# Designing a minibinder for a GNAT family N-acetyltransferase

The target is a GNAT family N-acetyltransferase from Chloroflexota, or possibly one domain of it.

Target sequence: MGQRMDAPAARMLRDGSQVVIRPLAEHDWSTLLRFGRTLPQDDMLYLEDDLQSPEIITRLVNASAAENWRQLVAVDWDDQIVGYAAVRRLAGWSNHVGEILLIIGPAWRRRGLGMVLARAASDAALSLGVAKVVVEIMAEQVGGHAIFERLGFAVEARFSAHARDRHGACHDLHVLARHLQ

Starting binder: GLKVRMTPEQFKEFRKAYAAFSERMEAAGKEVPALDYSLEGGIIVPVDSDNPDLRKFLEDYVASGDFEVVER

Predicted structure:
């Protein structure tokens, strides 16, 4: 193993807090599950996978070796996961498209971590060999729109009342996309 | 480029200064990039940035203190 692969750079966020961004590894099983279990129920609306399920965590950790996935974690000084990002190459006739998922721990929001992780995920998409990257964001998630628009994404589709929250209310869903090449 | 090593105590004070700098920049409507640094061989902070405001902050801060130079 090369030295640069085993010693990722640390990042200081705008409030002086610090994180390391690195690939998800098999040894992260318990810390990723703990991270999922810190998420409020409202955050679970934006997740297809239940990060509070040990079975789902096992599947994600096993996917860390998969050719069609790139998974990143932000870890704090105590090596606890405080953010998660993934890029997954889609299947079938969309196999030139990568889809980003981004989750920031509640205690770590509004510190610039979202931008750091989103940039890292967007950069990781290049290694998947995709020609297009997409992310799904609820219309009211202004911060998410701003982050991805700064990274060169633009709203490509809007789906009215496409996501239902746990209280039964429907939300508009935006698909933001960036074309690579 | 120039890099300095900071002790844990120096780094604690640096983090506070960086946070104050970030707050001033946000108040002026400017975005502050995250600061990349190394934990390999201690706390190694680069004194350079593509962002001119961050570069000036780093240069001024390091000039105001007594830091070990580890790379130029």
């Amino acid at each position: 193993m090369g030295q640069r692969m085993d010693a990722p750079a640390a990042r200081m966020l705008r409030d002086g807090s610090q994180v390391v961004i690195r690939p998800l590894a098999e040894h992260d099983w318990s810390t990723l599950l703990r991270f999922g279990r810190t998420l409020p129920q409202d955050d679970m609306l934006y997740l297809e996978d239940d990060l509070q399920s040990p079975e789902i965590i096992t599947r994600l950790v096993n996917a860390s070796a998969a050719e069609n996935w790139r998974q990143l974690v932000a870890v704090d000084w105590d090596d606890q996961i405080v953010g998660y990002a993934a890029v997954r190459r889609l299947a079938g006739w969309s196999n030139h498209v990568g889809e980003i998922l981004l989750i920031i721990g509640p205690a770590w929001r509004r510190r610039g971590l979202g931008m750091v992780l989103a940039r890292a995920a967007s950069d990781a998409a290049l290694s998947l060999g995709v020609a297009k990257v997409v992310v799904e964001i609820m219309a009211e998630q202004v911060g998410g729109h701003a982050i991805f628009e700064r990274l060169g994404f633009a709203v490509e589709a809007r789906f009215s009342a496409h996501a239902r929250d746990r209280h039964g209310a429907c939300h508009d869903l935006h698909v933001l996309a960036r074309h690579l090449q | 480029g120039l890099k300095v090593r900071m002790t844990p105590e120096q780094f604690k004070e640096f983090r506070k200064a960086y946070a104050a700098f970030s707050e001033r920049m946000e108040a002026a409507g400017k975005e502050v990039p995250a600061l990349d640094y190394s934990l390999e061989g201690g706390i190694i902070v680069p004194v350079d940035s593509d962002n001119p405001d961050l570069r000036k902050f780093l240069e001024d801060y390091v000039a105001s203190g007594d830091f070990e130079v580890v790379e130029r």

Every structure and binding outcome here is a computed prediction, and none has been measured in an experiment.

## The contacts with target R150, R14 and M12

The binder's loop residue E31 forms a salt bridge with target R150, while its E40 just grazes target A7. What does E31D+E40H do to the strength of the complex?

It is predicted to weaken it, so the starting design remains the incumbent, the best so far and the one we mutate next. The mutant cannot be placed reliably on the target. Aspartate keeps the charge with a shorter reach, but either mutation could be responsible.

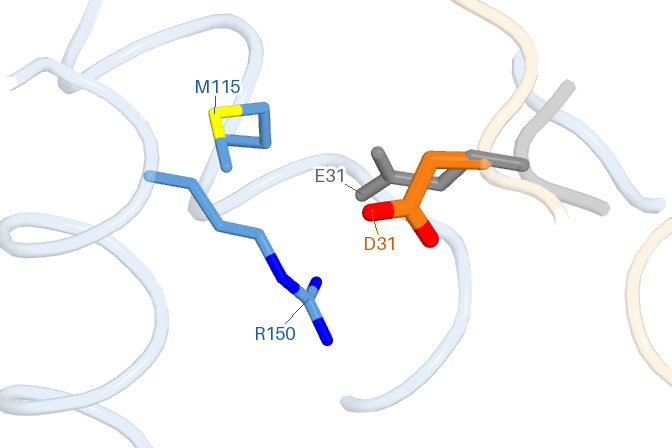
E31D near target M115 and R150, with the old side chain in gray, the new one in orange and target residues in blue. The close-ups each come from a single predicted structure, whose polar contacts are dashed; some don't hold up in repeat predictions, and the text doesn't count them.

Y18, in the binder's first helix, rests against target M12 and R14, and binder E31 pairs with target R150. Does Y18L+E31Y help or hurt?

It hurts predicted binding, and no dependable pose emerges. Losing an aromatic ring at one site or a negative charge at the other could explain it.

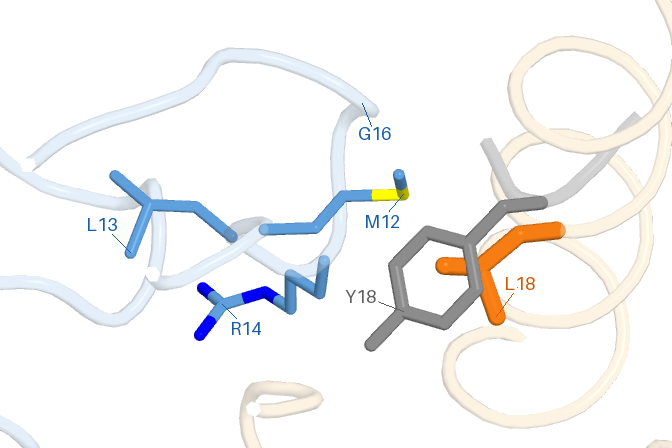
Y18L beside target M12, L13, R14 and G16.

On the same helix, F14 touches target M12, and E26 lies against target R14 in a salt bridge. Is F14Y+E26K better, worse or a tie?

Worse, by prediction, with its placement uncertain. Lysine puts a positive charge near an arginine, so repulsion is plausible, though the added hydroxyl at 14 may also cost something.

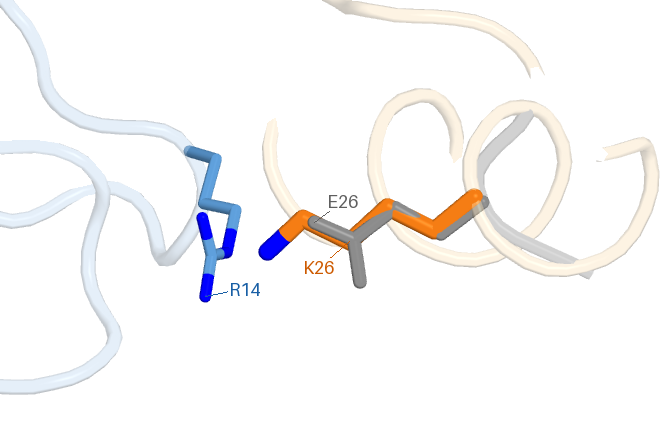
E26K with target R14, the mutant overlaid on the incumbent's pose.

L35, in the binder's second strand, makes a backbone-to-backbone hydrogen bond with target M12. What effect should we expect from L35Q?

Binding is expected to diminish, and the pose becomes unclear. Glutamine offers the same backbone groups, so the side chain seems to matter: a hydrophobic one may help seat the strand beside the methionine.

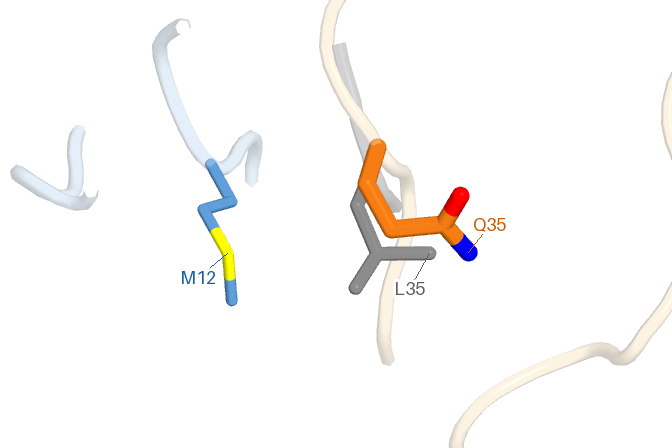
L35Q next to target M12.

The binder's helix residue F11 leans on target M12, and its strand residue D36 both contacts target R11 and pairs with its charge. What does F11Y+D36W do to the complex?

The modelled complex weakens and has no trustworthy arrangement. Trading a salt bridge for a bulky neutral ring is a likely cost, but we cannot separate it from F11Y.

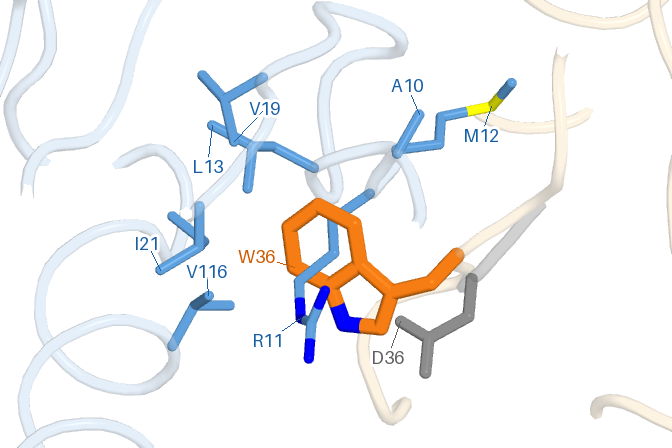
D36W overlaid on the incumbent's pose, among target A10, R11, M12, L13, V19, I21 and V116.

## The binder's aromatic residues and loops

Binder Y18 sits against target M12 and R14. On the binder's strand, Y37 covers target A10, R11 and M12, with a backbone hydrogen bond to A10 and another hydrogen bond to target Q18. Does Y18F+Y37F hurt or help?

It helps predicted binding, and this mutant becomes the incumbent. Both rings keep their packing partners, and F37 retains the backbone bond while now packing against Q18 without a hydrogen bond. The rings appear to matter more than the hydroxyls, though neither mutation can claim the gain alone.

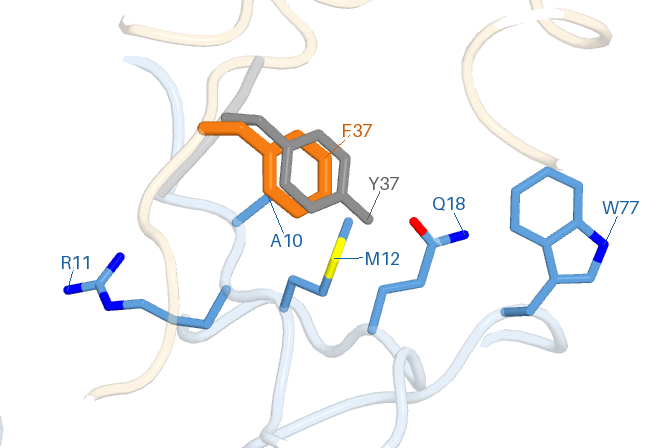
Y37F with target A10, R11, M12, Q18 and W77.

In the binder's helix, R15 touches target M12 and hydrogen bonds to the backbone of target G16, while the new F18 meets target M12 and R14. Is R15F+F18L a tie, better or worse?

Far worse in the prediction, with no reliable pose. Phenylalanine cannot supply arginine's side-chain hydrogen bond, and leucine lacks a broad flat face, so both changes may contribute.

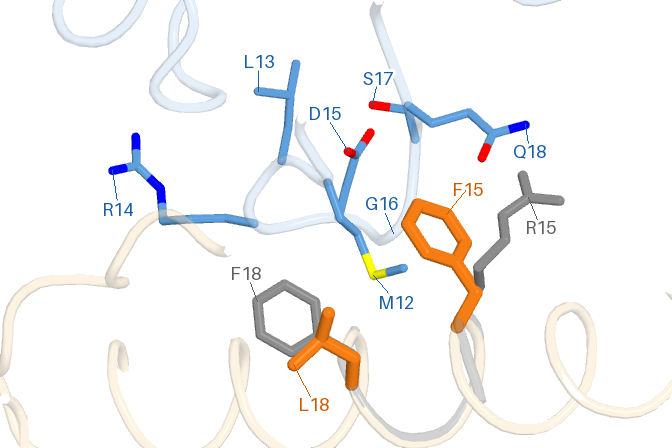
R15F and F18L overlaid on the incumbent's pose, along target M12 through Q18.

Binder F18 still lies on target M12 and R14, and binder E40 now rests on target A7. What is the expected effect of F18D+E40Q?

Binding is expected to fall sharply, and the binder's position is left in doubt. Aspartate might seem a partner for R14, but it would probably cover the nonpolar M12 poorly. The share due to E40Q is unknown.

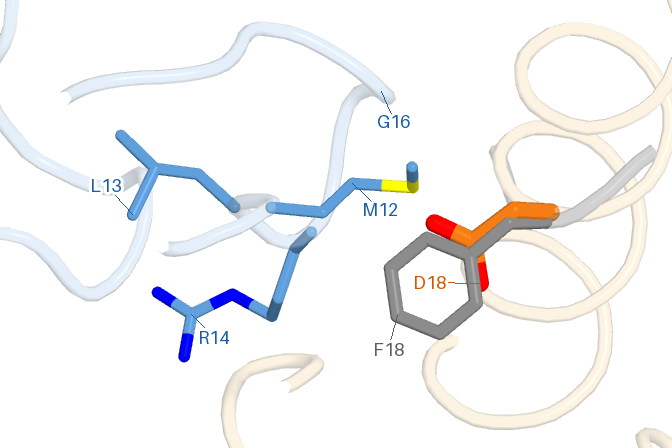
F18D overlaid on the incumbent's pose, near target M12, L13, R14 and G16.

The binder's helix residue E23 has no lasting contact with the target, while its E31 bridges to target R150. What does E23K+E31D do to the strength of the complex?

It is predicted to strengthen it, and both mutations carry forward. D31 keeps the salt bridge, K23 still makes no steady contact, and binder L35 gains packing against target M12. These contacts do not show which mutation helps. E31D also appeared in our first mutant, so that loss may reflect E40H or the different background.

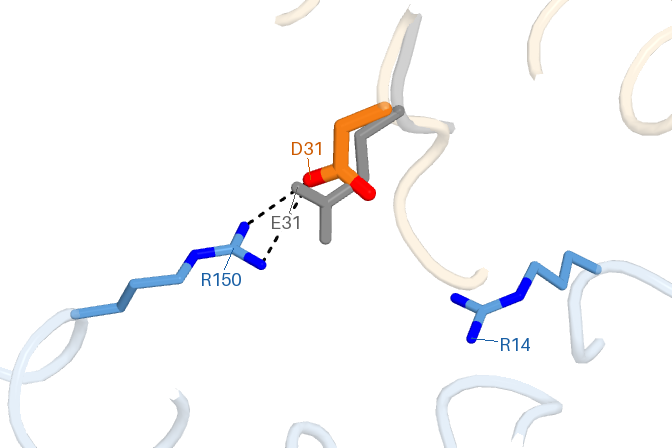
E31D with target R14 and R150.

Binder F37 spans target A10, R11, M12 and Q18, and bonds to the A10 backbone. Does F37L help or hurt?

It hurts predicted binding badly, leaving no convincing pose. With just one mutation, the inference is cleaner: being hydrophobic seems insufficient here, and the ring's breadth is probably needed to cover this patch.

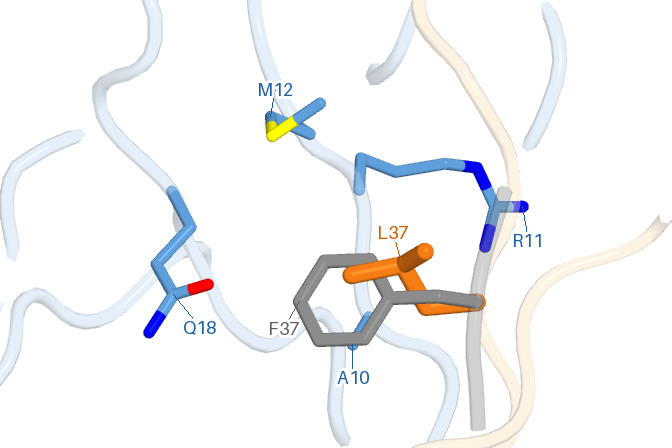
F37L against target A10, R11, M12 and Q18.

P46, in the binder's third strand, makes no steady contact with the target. Is P46V better, worse or level?

It is computed to be worse. Valine makes no steady contact either, so the interface does not explain the result. An effect on the binder's own fold is possible.

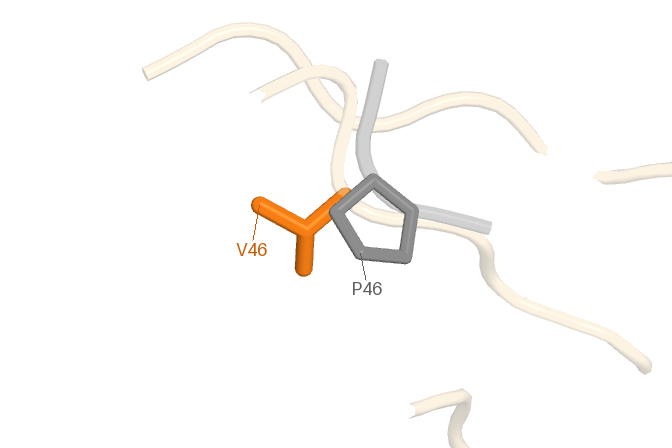
P46V, with no target residue near enough to be drawn.

In the binder's loops, D31 pairs with target R150, and L39 nestles against target A10 and W77. What should we expect from D31Q+L39D?

Much weaker binding is expected, and the mutant finds no clear placement. One mutation removes the charge from a salt bridge and the other brings charge to a nonpolar patch, so either could be costly.

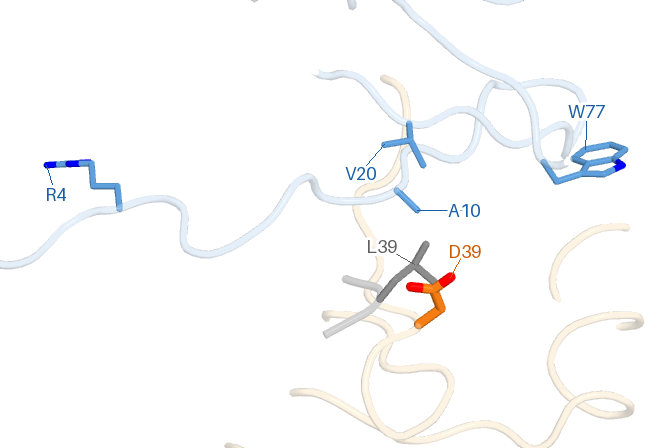
L39D near target R4, A10, V20 and W77.

## The helix and strand along target R11 to G16

In the present incumbent, F18 contacts target M12, and E40 only brushes target A7. What does F18R+E40N do to the complex?

It weakens the modelled complex greatly, and the pose is uncertain. Arginine would put a positive charge beside the target's methionine and near its R14, a plausible mismatch, although E40N may contribute.

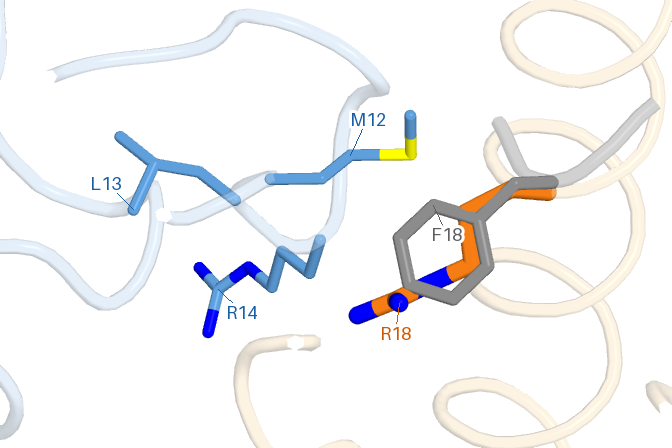
F18R beside target M12, L13 and R14.

Next along the binder's helix, the small A19 touches target D15. Does A19I hurt or help?

It helps predicted binding greatly, giving us a new incumbent. I19 reaches target G16 as well as D15, binder R15 gains packing on G16, and binder V32 meets target R14. Some packing is lost: binder F14 with target M12, binder R15 with target Q18, and binder L39 with target A10. The larger side chain probably fills space against the target's loop, and that closer fit seems to outweigh the losses.

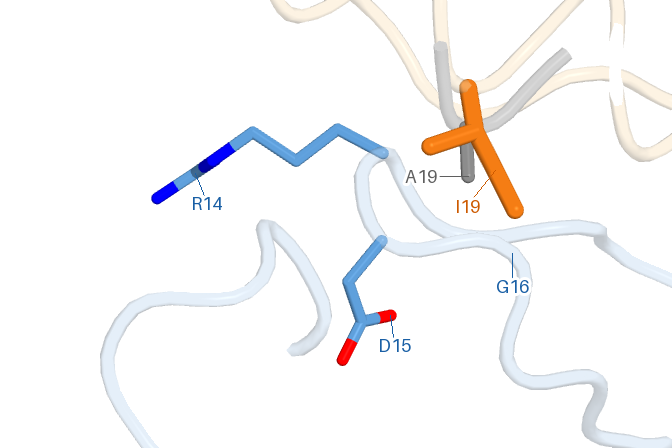
A19I with target R14, D15 and G16.

Binder D36 lies against target R11 and forms a salt bridge with it. Is D36I better, worse or a tie?

The prediction is roughly a tie, so the incumbent keeps D36. Isoleucine loses the bridge but still packs against R11, perhaps compensating through nonpolar contact. The bridge therefore looks dispensable, and the earlier loss with F11Y+D36W may owe more to tryptophan's bulk or to F11Y.

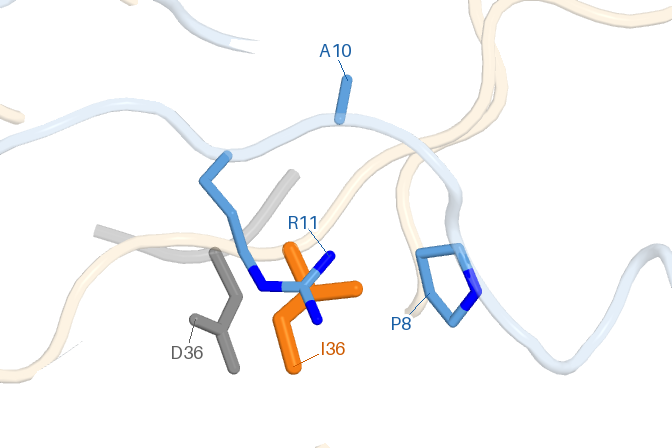
D36I near target P8, A10 and R11.

Binder F18 now touches both target M12 and R14, while binder L35 packs against M12 and bonds to its backbone. What is the expected effect of F18M+L35F?

Binding is expected to diminish greatly. F35 preserves both interactions, but M18 touches only M12. Target R14 also loses its contacts with binder S22 and V32, including the hydrogen bond from S22 to its backbone. Binder F14 and L39 regain target M12 and A10, respectively. A looser hold on R14 is the likely cost, though either mutation might cause it.

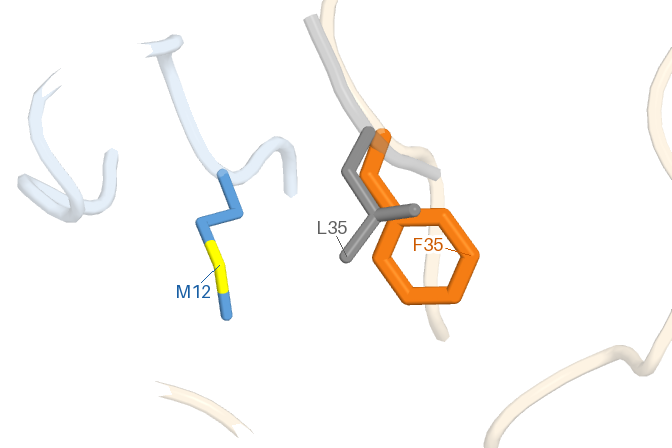
L35F next to target M12.

Suppose we change only binder F18, whose ring lies across target M12 and R14. What does F18E do to the strength of the complex?

It is predicted to weaken it severely, with no credible pose remaining. Any attraction to R14 apparently fails to replace the ring's packing. That reading fits the losses of mutants carrying leucine, aspartate, arginine or methionine here, although each of those had a second mutation.

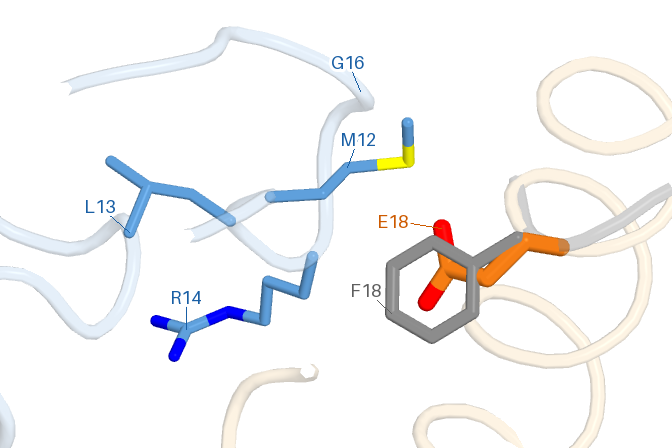
F18E overlaid on the incumbent's pose, beside target M12, L13, R14 and G16.

## What this target wants from a binder

The best design overall carries Y18F+A19I+E23K+E31D+Y37F. It is predicted to bind far better than the start, with a confidently modelled interface.

Final binder: GLKVRMTPEQFKEFRKAFIAFSKRMEAAGKDVPALDFSLEGGIIVPVDSDNPDLRKFLEDYVASGDFEVVER

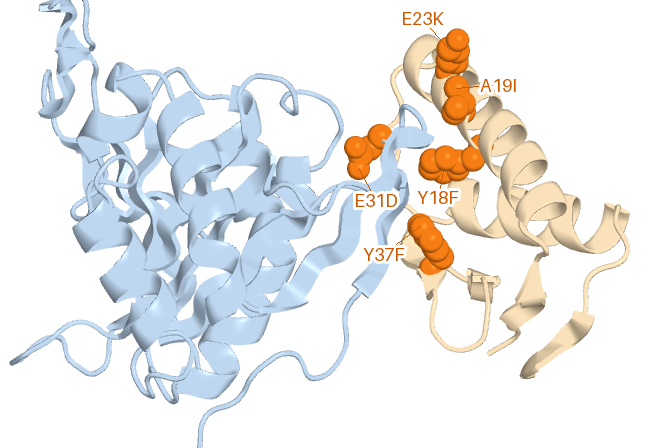
The whole final complex, with the target in pale blue, the binder in pale orange and side chains that differ from the start as orange spheres.

The predictions favor a binder that grips the target from A10 to Q18. Binder F11, R15, F18, L35 and F37 surround target M12, while the backbones of L35 and F37 pair with target M12 and A10. Aromatic rings are preferred at 18 and 37, with phenylalanine at both the best pairing tried, and leucine suits 35. Isoleucine at 19, against target D15 and G16, gives the clearest gain from a single mutation.

Around that core, the favored design holds target R14 with F18, S22, V32 and an acidic E26. It also offers an acid at 31 to target R150 and a leucine at 39 to target W77, though these preferences rest on paired mutations. Binder position 36 accepts aspartate or isoleucine.

The predictions argue against charge at binder position 18, trading either ring for an aliphatic side chain, glutamine at 35, and valine in place of P46, even though that proline makes no steady contact with the target.